This site poses a problem of mixed chemistry. Much of the surface is basic, with arginine and lysine side chains that attract acids and repel other positive charges, yet between them lie greasy strand residues, a proline and an exposed tryptophan that offer nothing to a charge. A binder has to answer both kinds of surface with one set of loops. The target was the protein component of ribonuclease P from Verrucomicrobium, a protein that assists the enzyme's RNA in maturing transfer RNA. Every statement about binding here rests on computed interface scores, not experiments, and the structures are models too.

Target sequence: MRFPAARRLRSASEFGRVRTEGTTYPGRYVVLGVLRAGEEAPWRSGLITSRKVGGAVQRNLVRRRLREILRATPLAPGVWLVVIARWKAAGATFDELRTDFQKVAKRAGVLVRENPPAQIQAQAQTRVVREEE

The binder was an antibody Fv, numbered sequentially along each chain.

Starting design, heavy chain then light chain: VH: QVQLVESGGGVVQPGRSLRLSCAASGFTFEYYPMHWVRQAPGKGLEWVAVMGSFSDSTDYVDSVKGRFTISRDNSKNTLYLQMNRLRAEDTAVYYCARAIPTFTENSFNEFAGDMDVWGQGTTVTVSS VL: DIQMTQSPSSLSASVGDRVTITCRASQGIGTDLGWYQQKPGKAPKRLIYAASILSSGVPSRFSGSGSGTEFTLTISSVQPEDFVTYYCLQYREQRNTFGGGTKVEIK

A model of the two together, with the target as the first chain:
């Protein structure tokens, strides 16, 4: 199943915010642009394919694979994520692409956090967010 | 504390070779494009060469093409510049720099980027 | 290659003055422009990236603006440590290009 349209980044200005206000995390097959839009904002994501990936058929294949990986990967609340396919992505297996995405996503801190104890969860609802893990 | 430290500069005669090194620490070296930039005495900055992430591409300013070779050893977190057939106009301070790749909503430039971290430089003097 | 024309090549100012430096690109580069500060005998330090975004730790008196072919670095109130040299860099292409530099001198 594809993720909801409301969860997609679409406009030039939205991608621009991630580029200018966010942080870029490079990987072997993907690069992630990450913006913390606010703890209560819903997560959103977008995809970019390098023109060096190949023609439209190759780019569409890579996009489908990355959408499947994103669909299977819950993002932390308040994250805007731009997933960028590098030129090497077309030559990767699905497992190589997924493994690279997961490594970079973990380094960028965009994955759903471990369930905290109830006390910590109540503190996060009132303002305090613990870094990393 | 991201750090870059250049070495290997010196004084050499025209036509000779030198190899510069740039030792990287404090970041995952392999993931980032790396550049060489030089500055001749009393002159401005000149971009020299780039090495892409994962050693996947190179490019050079025209004046050094065919004479200089950029390379990286990711196991040693080290960037290199092999400079052959040196000329007097190659006299400069040579800096290495880390770059961050850039993107727009429609495109991604894997090999360009702004240089966010610089080394302190190493001096190359080519004189008779 | 994209040519970067930086002006002026030098200027004189007093502490507290507003300083403006410009760079013009020979073709459109969007916002793929950085501003760098270089003190004598030191490596360049990035001030601005993406034409207008301050690097971490850079004082708010520095600002950048522009897109396409024309770009400006502004220092709203020059301080004693700002009398050094500034460069723009286009990074739209893999083959990067610096502007010629602007030396800001104390009057």
């Amino acid at each position: 199943m594809r993720f909801p349209a409301a969860r997609r980044l679409r406009s030039a200005s939205e991608f621009g915010r991630v580029r200018t206000e966010g942080t870029t995390y490079p990987g072997r097959y993907v690069v992630l642009g990450v913006l913390r839009a606010g703890e209560e904002a819903p997560w959103r994501s977008g995809l970019i394919t390098s023109r060096k990936v190949g023609g439209a058929v190759q780019r569409n294949l890579v996009r489908r694979r990355l959408r499947e990986i994103l669909r299977a990967t819950p993002l932390a609340p308040g994250v805007w994520l731009v997933v960028i396919a590098r030129w090497k992505a077309a030559g990767a297996t699905f497992d190589e692409l997924r493994t690279d995405f997961q490594k970079v996503a973990k380094r960028a801190g965009v994955l759903v956090r471990e369930n905290p104890p109830a006390q910590i969860q109540a503190q996060a609802q009132t303002r305090v967010v613990r870094e990393e893990e | 504390q991201v750090q870059l430290v250049e070495s290997g500069g010196g004084v050499v005669q025209p036509g000779r070779s030198l190899r510069l090194s740039c030792a990287a620490s404090g970041f995952t070296f392999e993931y980032y494009p790396m550049h060489w930039v030089r500055q001749a005495p009393g002159k401005g900055l000149e971009w020299v060469a780039v090495m892409g992430s994962f050693s996947d591409s190179t490019d050079y300013v025209d004046s050094v093409k065919g004479r200089f070779t950029i390379s990286r050893d990711n196991s040693k977190n080290t960037l290199y510049l092999q400079m052959n057939r040196l000329r007097a106009e190659d006299t400069a301070v040579y800096y290495c720099a880390r770059a961050i790749p850039t993107f727009t909503e429609n495109s991604f430039n894997e090999f360009a980027g702004d240089m966010d971290v610089w080394g302190q430089g190493t001096t190359v003097t080519v004189s008779s | 290659d994209i040519q970067m024309t930086q002006s002026p090549s030098s200027l004189s100012a007093s502490v507290g003055d507003r300083v403006t430096i410009t760079c013009r690109a020979s073709q459109g580069i969007g916002t793929d422009l950085g501003w760098y500060q270089q003190k004598p005998g030191k490596a360049p330090k990035r001030l601005i990236y993406a034409a207008s975004i301050l690097s971490s730790g850079v004082p708010s008196r520095f600002s950048g603006s522009g897109s396409g072919t024309e770009f400006t670095l502004t220092i709203s109130s020059v301080q004693p440590e700002d009398f050094v040299t500034y460069y723009c860099l286009q990074y739209r292409e893999q083959r990067n290009t610096f502007g010629g530099g602007t030396k800001v001198e104390i009057k």

In the starting model, heavy-chain F103 and F108, both in CDR-H3, filled the greasy strand surface around target V31, I48, V82 and I84. Heavy-chain D56 (CDR-H2) and E110 (CDR-H3) formed salt bridges with target R86. Heavy-chain Y31 and Y32 (CDR-H1) lay against target P26, and E105 (CDR-H3) against A12 and F15. The light chain contributed less, mainly T31 at target R19 and I53 at T20.

### Mutant 1: heavy-chain D56W, N106T and E110M; light-chain Y49L

These four changes were made together, and the mutant is predicted to destabilize the complex strongly, so the baseline stayed as it was. D56 and E110 had both held target R86 through salt bridges and hydrogen-bonded to W87. N106 had only grazed I48, and the light-chain framework residue Y49 had only grazed T20. The new side chains could not be placed reliably in the model. Removing both acids that faced R86 is a likely cost, although the changes were not separated.

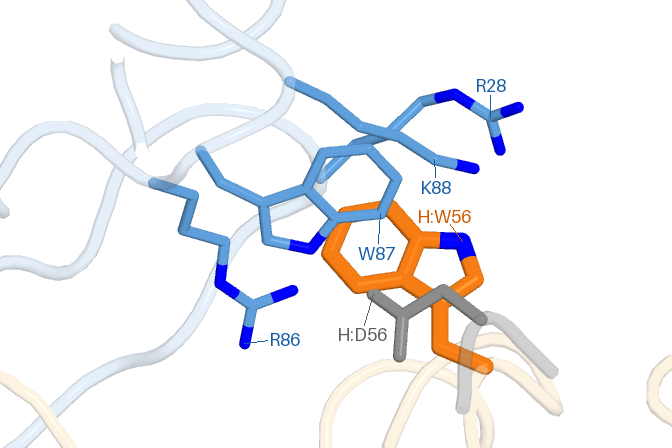
Heavy-chain D56W near target R28, R86, W87 and K88, with the old side chain in gray, the new one in orange and the target's residues in blue. The close-ups each come from a single predicted structure, whose polar contacts are dashed; the text goes by what most predictions agree on, which may be fewer bonds.

### Mutant 2: heavy-chain E30I, F54T and F111W; light-chain D32N

With these four changes the modelled interaction got weaker, and the baseline was kept. F54, in CDR-H2, had covered target G27 and R28; T54 touched W87 instead. W111 only brushed K52, where F111 had rested against both K52 and W87. I30 lost E30's slight contact with R28, while light-chain N32 just reached R19. Heavy-chain Y31 and S53 gained hydrogen bonds to R86, but D56 lost its salt bridge there. Threonine is smaller than phenylalanine and has no ring, which may have thinned the cover over this edge.

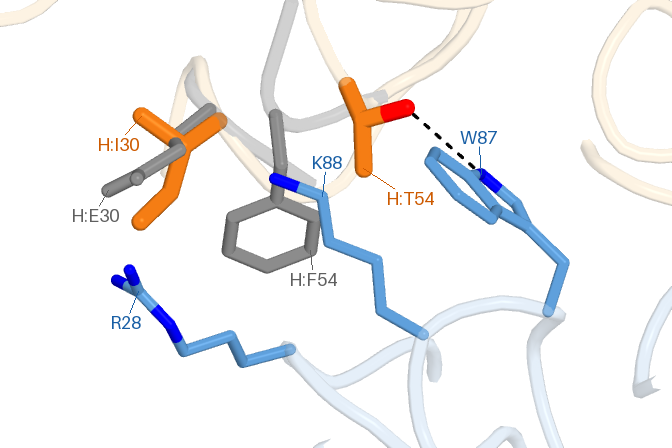
Heavy-chain F54T and E30I near target R28, W87 and K88.

### Mutant 3: heavy-chain D56Y; light-chain A50N

This pair is predicted to stabilize the complex, and both changes were carried forward. D56 had paired with target R86; Y56 instead lay against K52 and W87, while E110 kept its own salt bridge to R86. In CDR-L2, A50 had hardly touched R19, whereas the side chain of N50 hydrogen-bonded to the backbone of R19 and T20. Heavy-chain Y31 also gained a backbone hydrogen bond to R86. An aromatic ring beside tryptophan and a polar amide beside exposed backbone are both sensible matches, but the pair does not show which mattered more.

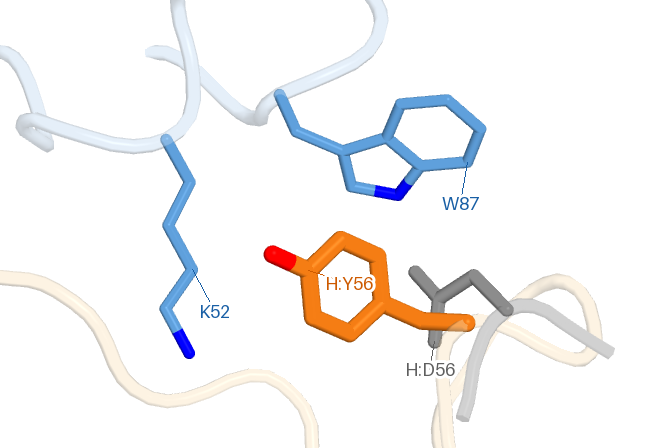
Heavy-chain D56Y near target K52 and W87.

### Mutant 4: heavy-chain F54Y and T102G

The two changes are predicted to destabilize the complex by a large margin, and neither was kept. Y54 stayed against target R28, R86 and K88 as F54 had, and even added a hydrogen bond to the backbone of R28. Residue 102, in CDR-H3, had no lasting contact before or after. The contacts therefore do not explain the loss. Glycine may have made the loop more flexible, but that is only a possibility.

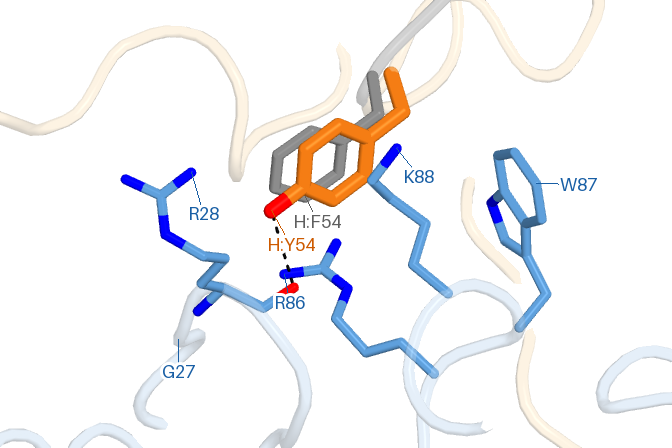
Heavy-chain F54Y near target G27, R28, R86, W87 and K88.

### Mutant 5: heavy-chain Y31N, Y56F, P101A and F111L

Together, these changes made the modelled interaction much weaker, and the baseline stood. Y31 had covered target P26, G27 and R28 and hydrogen-bonded to R86 through its backbone; N31 kept only G27. F56 lost Y56's contact with K52 and W87, and A101 gave up P101's place against P26 for a slight touch on T24. Residue 111 had no lasting contact with either side chain. The smaller, non-aromatic N31 probably covered the proline edge less well, though the blame cannot be divided among the four.

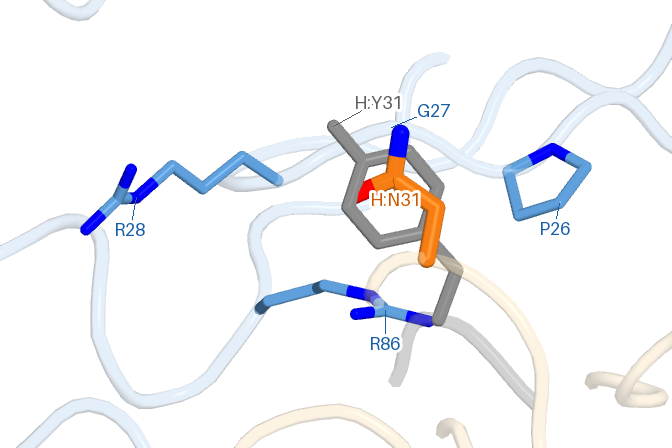
Heavy-chain Y31N near target P26, G27, R28 and R86.

### Mutant 6: heavy-chain Y32F and F108Q

A large predicted destabilization followed from this pair, and the baseline did not change. Y32, in CDR-H1, had rested on target P26, and F108, in CDR-H3, on the greasy side chains of V31 and I84. Neither replacement could be modelled with confidence. Q108 would set a polar amide against a hydrophobic patch, which is the more obvious mismatch, but Y32F was not tested alone.

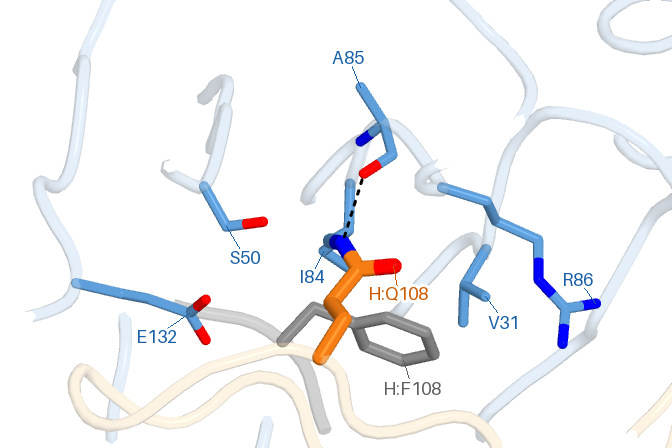
Heavy-chain F108Q near target V31, S50, I84, A85, R86 and E132.

### Mutant 7: heavy-chain S53T; light-chain T31S

The modelled interaction got weaker with these two conservative changes, and they were dropped. T53, in CDR-H2, formed a hydrogen bond to target R86 where S53 had made only slight contact. In CDR-L1, S31 lost T31's hydrogen bond to R19 and merely grazed T20. Nearby, heavy-chain Y56 came away from K52 and W87, while F54 moved onto W87. The lost tyrosine contact may have outweighed the new hydrogen bond.

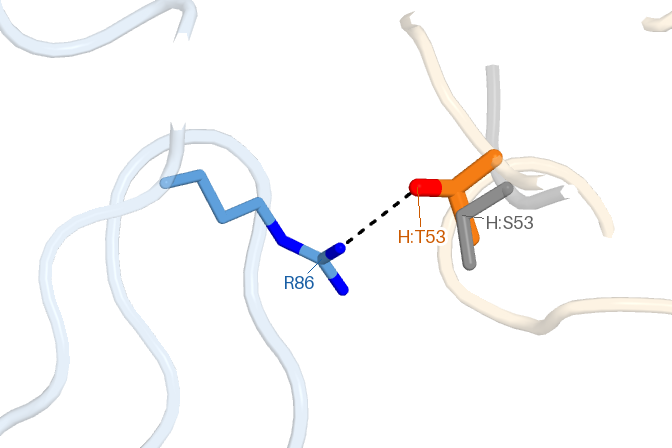
Heavy-chain S53T near target R86.

### Mutant 8: heavy-chain T104A, E105F, N106G and D114V

This group of CDR-H3 changes is predicted to stabilize the complex, and all four joined the baseline. E105 had lain against target A12 and F15; F105 covered both and reached S11 as well. A104 and G106 made the same slight contacts as the residues they replaced, and position 114 touched nothing steadily in either version. F103 lost its contact with G33. A phenylalanine suits a neighbor such as F15 better than a charged glutamate does, a plausible reason for the gain, though the group was not taken apart here.

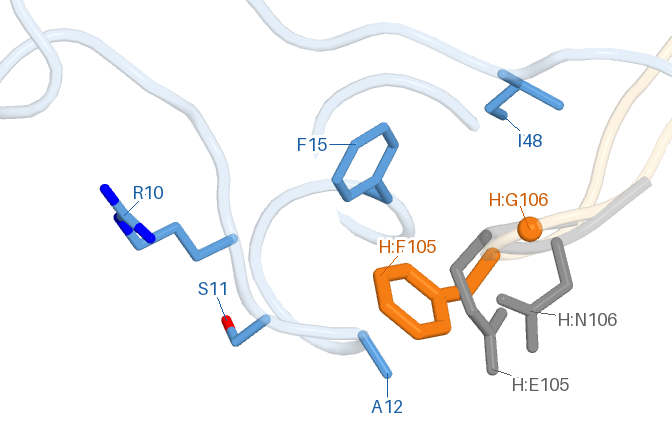
Heavy-chain E105F and N106G near target R10, S11, A12, F15 and I48.

### Mutant 9: heavy-chain T102G, F105G and F108Y; light-chain I53N

The four changes are predicted to destabilize the complex strongly, and the baseline was retained. G105 left target S11, A12 and F15 uncovered, and G102 lost T102's hydrogen bond to R19. Y108 still rested on V31 and I84. Light-chain N53 exchanged I53's contact with T20 for a hydrogen bond to that residue's backbone. F103 also came off V18. Losing the whole side chain at 105 is a likely contributor, but not an isolated one.

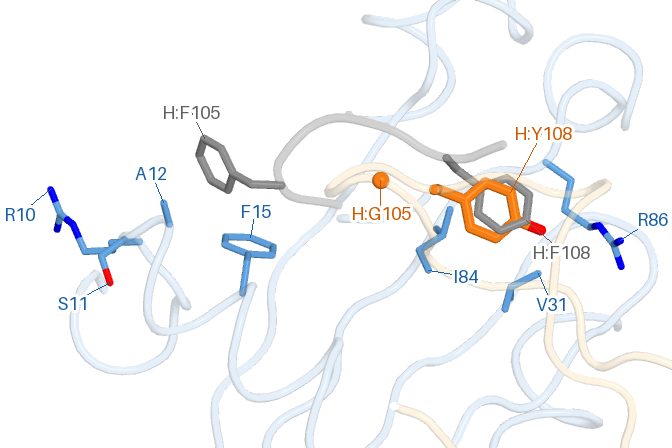
Heavy-chain F108Y and F105G near target R10, S11, A12, F15, V31, I84 and R86.

### Mutant 10: heavy-chain F105A

Made alone, this change weakened the modelled interaction, and F105 stayed. A105 had no steady contact with target S11, A12 or F15, all of which F105 had covered. The hydrogen bond from heavy-chain T102 to R19 disappeared too. Because nothing else was altered, the result supports a real role for the phenylalanine in this model: alanine is probably too small to fill the space.

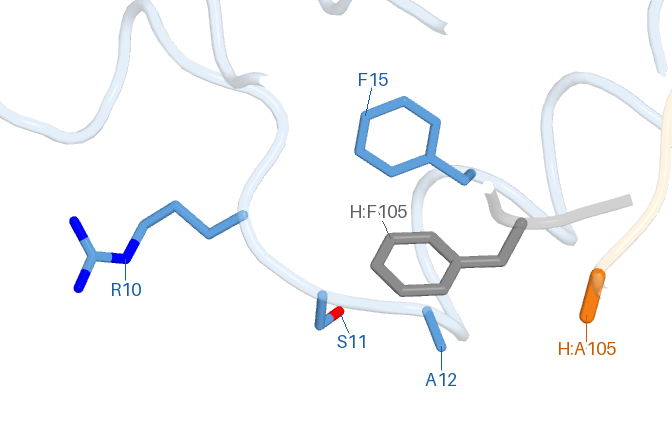
Heavy-chain F105A near target R10, S11, A12 and F15.

### Mutant 11: light-chain N50D

The single change is predicted to destabilize the complex by a large margin, and N50 was kept. N50 had bonded to the backbone of target R19 and T20 and rested on T20. D50 formed salt bridges with R19 and R127 instead, and the whole binder settled differently. Heavy-chain F27, T28 and Y32 now met target E131, while P101 left P26. New charge pairs evidently did not compensate in the prediction, perhaps because the acid drew the binder away from a better fit.

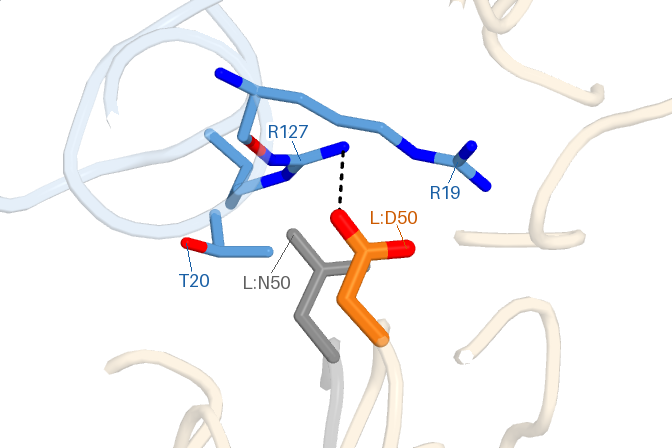
Light-chain N50D near target R19, T20 and R127.

### Mutant 12: heavy-chain S107R

On its own, this CDR-H3 change made the modelled interaction weaker, and S107 remained. Both S107 and R107 only skimmed target I48. F103 regained G33, while T102 lost its hydrogen bond to R19. These contacts give little explanation; an added positive charge on a loop facing a basic target may simply have been unfavorable.

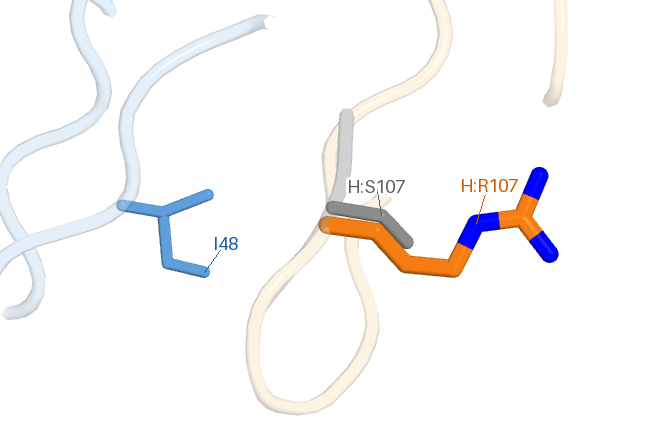
Heavy-chain S107R near target I48.

### Mutant 13: heavy-chain F54L and P101K

A strong destabilization is predicted for this pair, and the baseline was unchanged. F54 had covered target R28, R86 and K88, and P101 had rested on P26. No trustworthy placement emerged for L54 or K101. The lysine adds positive charge close to a basic surface, a likely penalty, but the pair leaves the share due to L54 unknown.

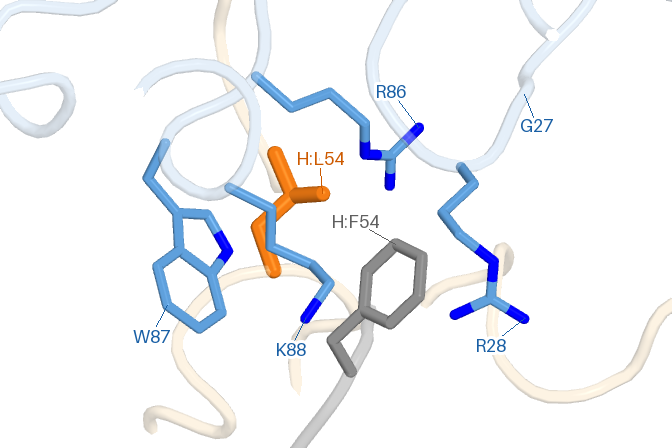
Heavy-chain F54L near target G27, R28, R86, W87 and K88.

### Mutant 14: heavy-chain Y31K

This lone CDR-H1 change is predicted to destabilize the complex strongly, so Y31 was retained. The tyrosine had covered target P26, G27 and R28, with a backbone hydrogen bond to R86. K31 could not be positioned with confidence. Replacing an aromatic ring with a positive charge near two arginines offers a simple explanation.

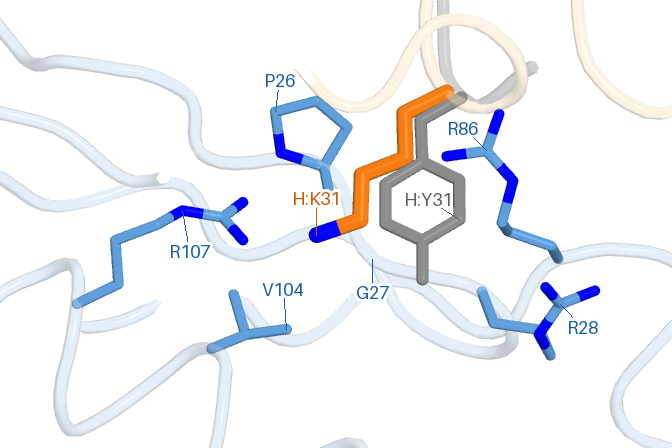
Heavy-chain Y31K near target P26, G27, R28, R86, V104 and R107.

### Mutant 15: heavy-chain E30W and Y32W

The modelled interaction became much weaker with these two CDR-H1 changes, and neither was adopted. E30 had formed a salt bridge with target R28, and Y32 had lain against P26. The model gave no dependable position for either tryptophan. Loss of the acid opposite R28 probably hurt, although the bulk added at 32 could have contributed as much.

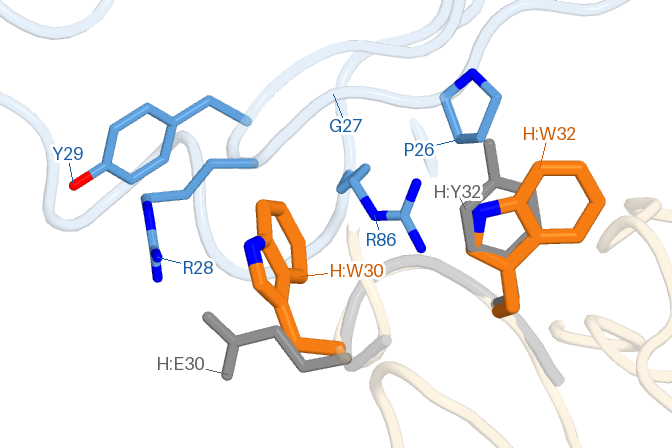
Heavy-chain E30W and Y32W near target P26, G27, R28, Y29 and R86.

### Mutant 16: heavy-chain F111L

This single change is predicted to stabilize the complex, and it entered the baseline. Neither F111 nor L111 had a steady contact with the target, and the one recorded difference was a loss, the hydrogen bond from heavy-chain T102 to target R19. The contacts therefore do not account for the gain. An effect within the antibody loop is possible but unproven.

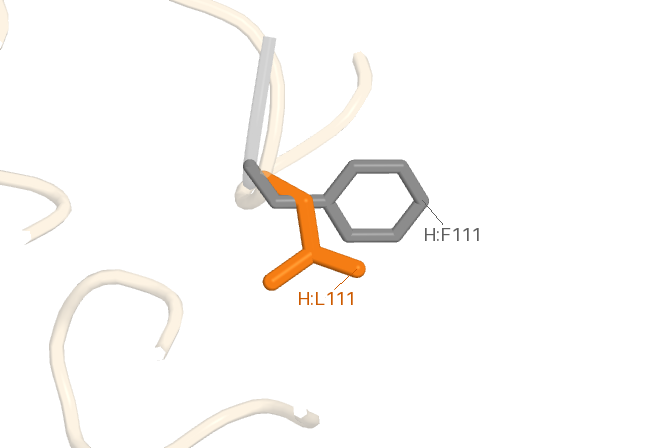
Heavy-chain F111L, with no target residue close enough to be drawn.

### The best design and what the site favored

The best design was the baseline after F111L. It carried heavy-chain D56Y, T104A, E105F, N106G, F111L and D114V with light-chain A50N, and is predicted to bind far more strongly than the starting design.

Best design, heavy chain then light chain: VH: QVQLVESGGGVVQPGRSLRLSCAASGFTFEYYPMHWVRQAPGKGLEWVAVMGSFSYSTDYVDSVKGRFTISRDNSKNTLYLQMNRLRAEDTAVYYCARAIPTFAFGSFNELAGVMDVWGQGTTVTVSS VL: DIQMTQSPSSLSASVGDRVTITCRASQGIGTDLGWYQQKPGKAPKRLIYNASILSSGVPSRFSGSGSGTEFTLTISSVQPEDFVTYYCLQYREQRNTFGGGTKVEIK

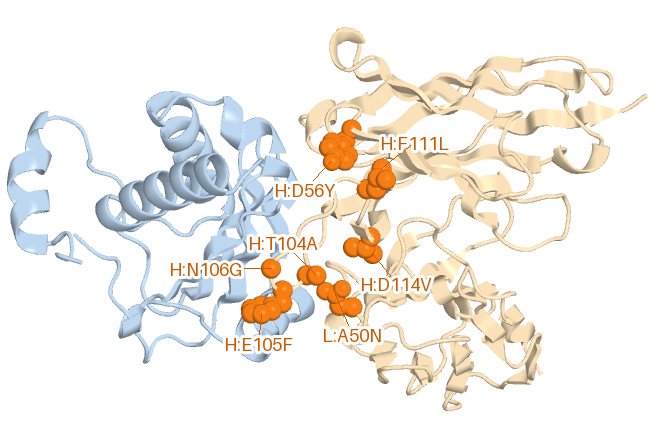
The whole complex, with the target in pale blue, the binder in pale orange and the side chains that differ from the starting design as orange spheres.

The predictions favored a binder that met the greasy patches with aromatic rings and the arginines with a few well-placed acids. The clearest evidence came from single changes. Heavy-chain position 31 wanted its tyrosine against target P26, G27 and R28, and lysine there was strongly disfavored. Position 105 wanted a large hydrophobic side chain over A12 and F15, since alanine was worse. Light-chain position 50 favored a neutral asparagine bonded to the backbone of R19 and T20; aspartate cost much, despite its new salt bridges.

Other lessons are less certain because changes came together. Tyrosine at heavy-chain 56, against K52 and W87, arrived in a favorable pair. Phenylalanine at 54 and 108 was never bettered, but neither position was tested alone. F103 was never altered, yet it filled the strand surface throughout the accepted designs. E30 and E110, facing R28 and R86, were each lost only in unfavorable groups, so keeping them is prudent.

The predictions advise against adding positive charge to heavy-chain loops facing this basic surface: arginine at 107 and lysine at 31 both did harm alone. They also caution against judging a change by its contacts only, since L111 helped without touching the target.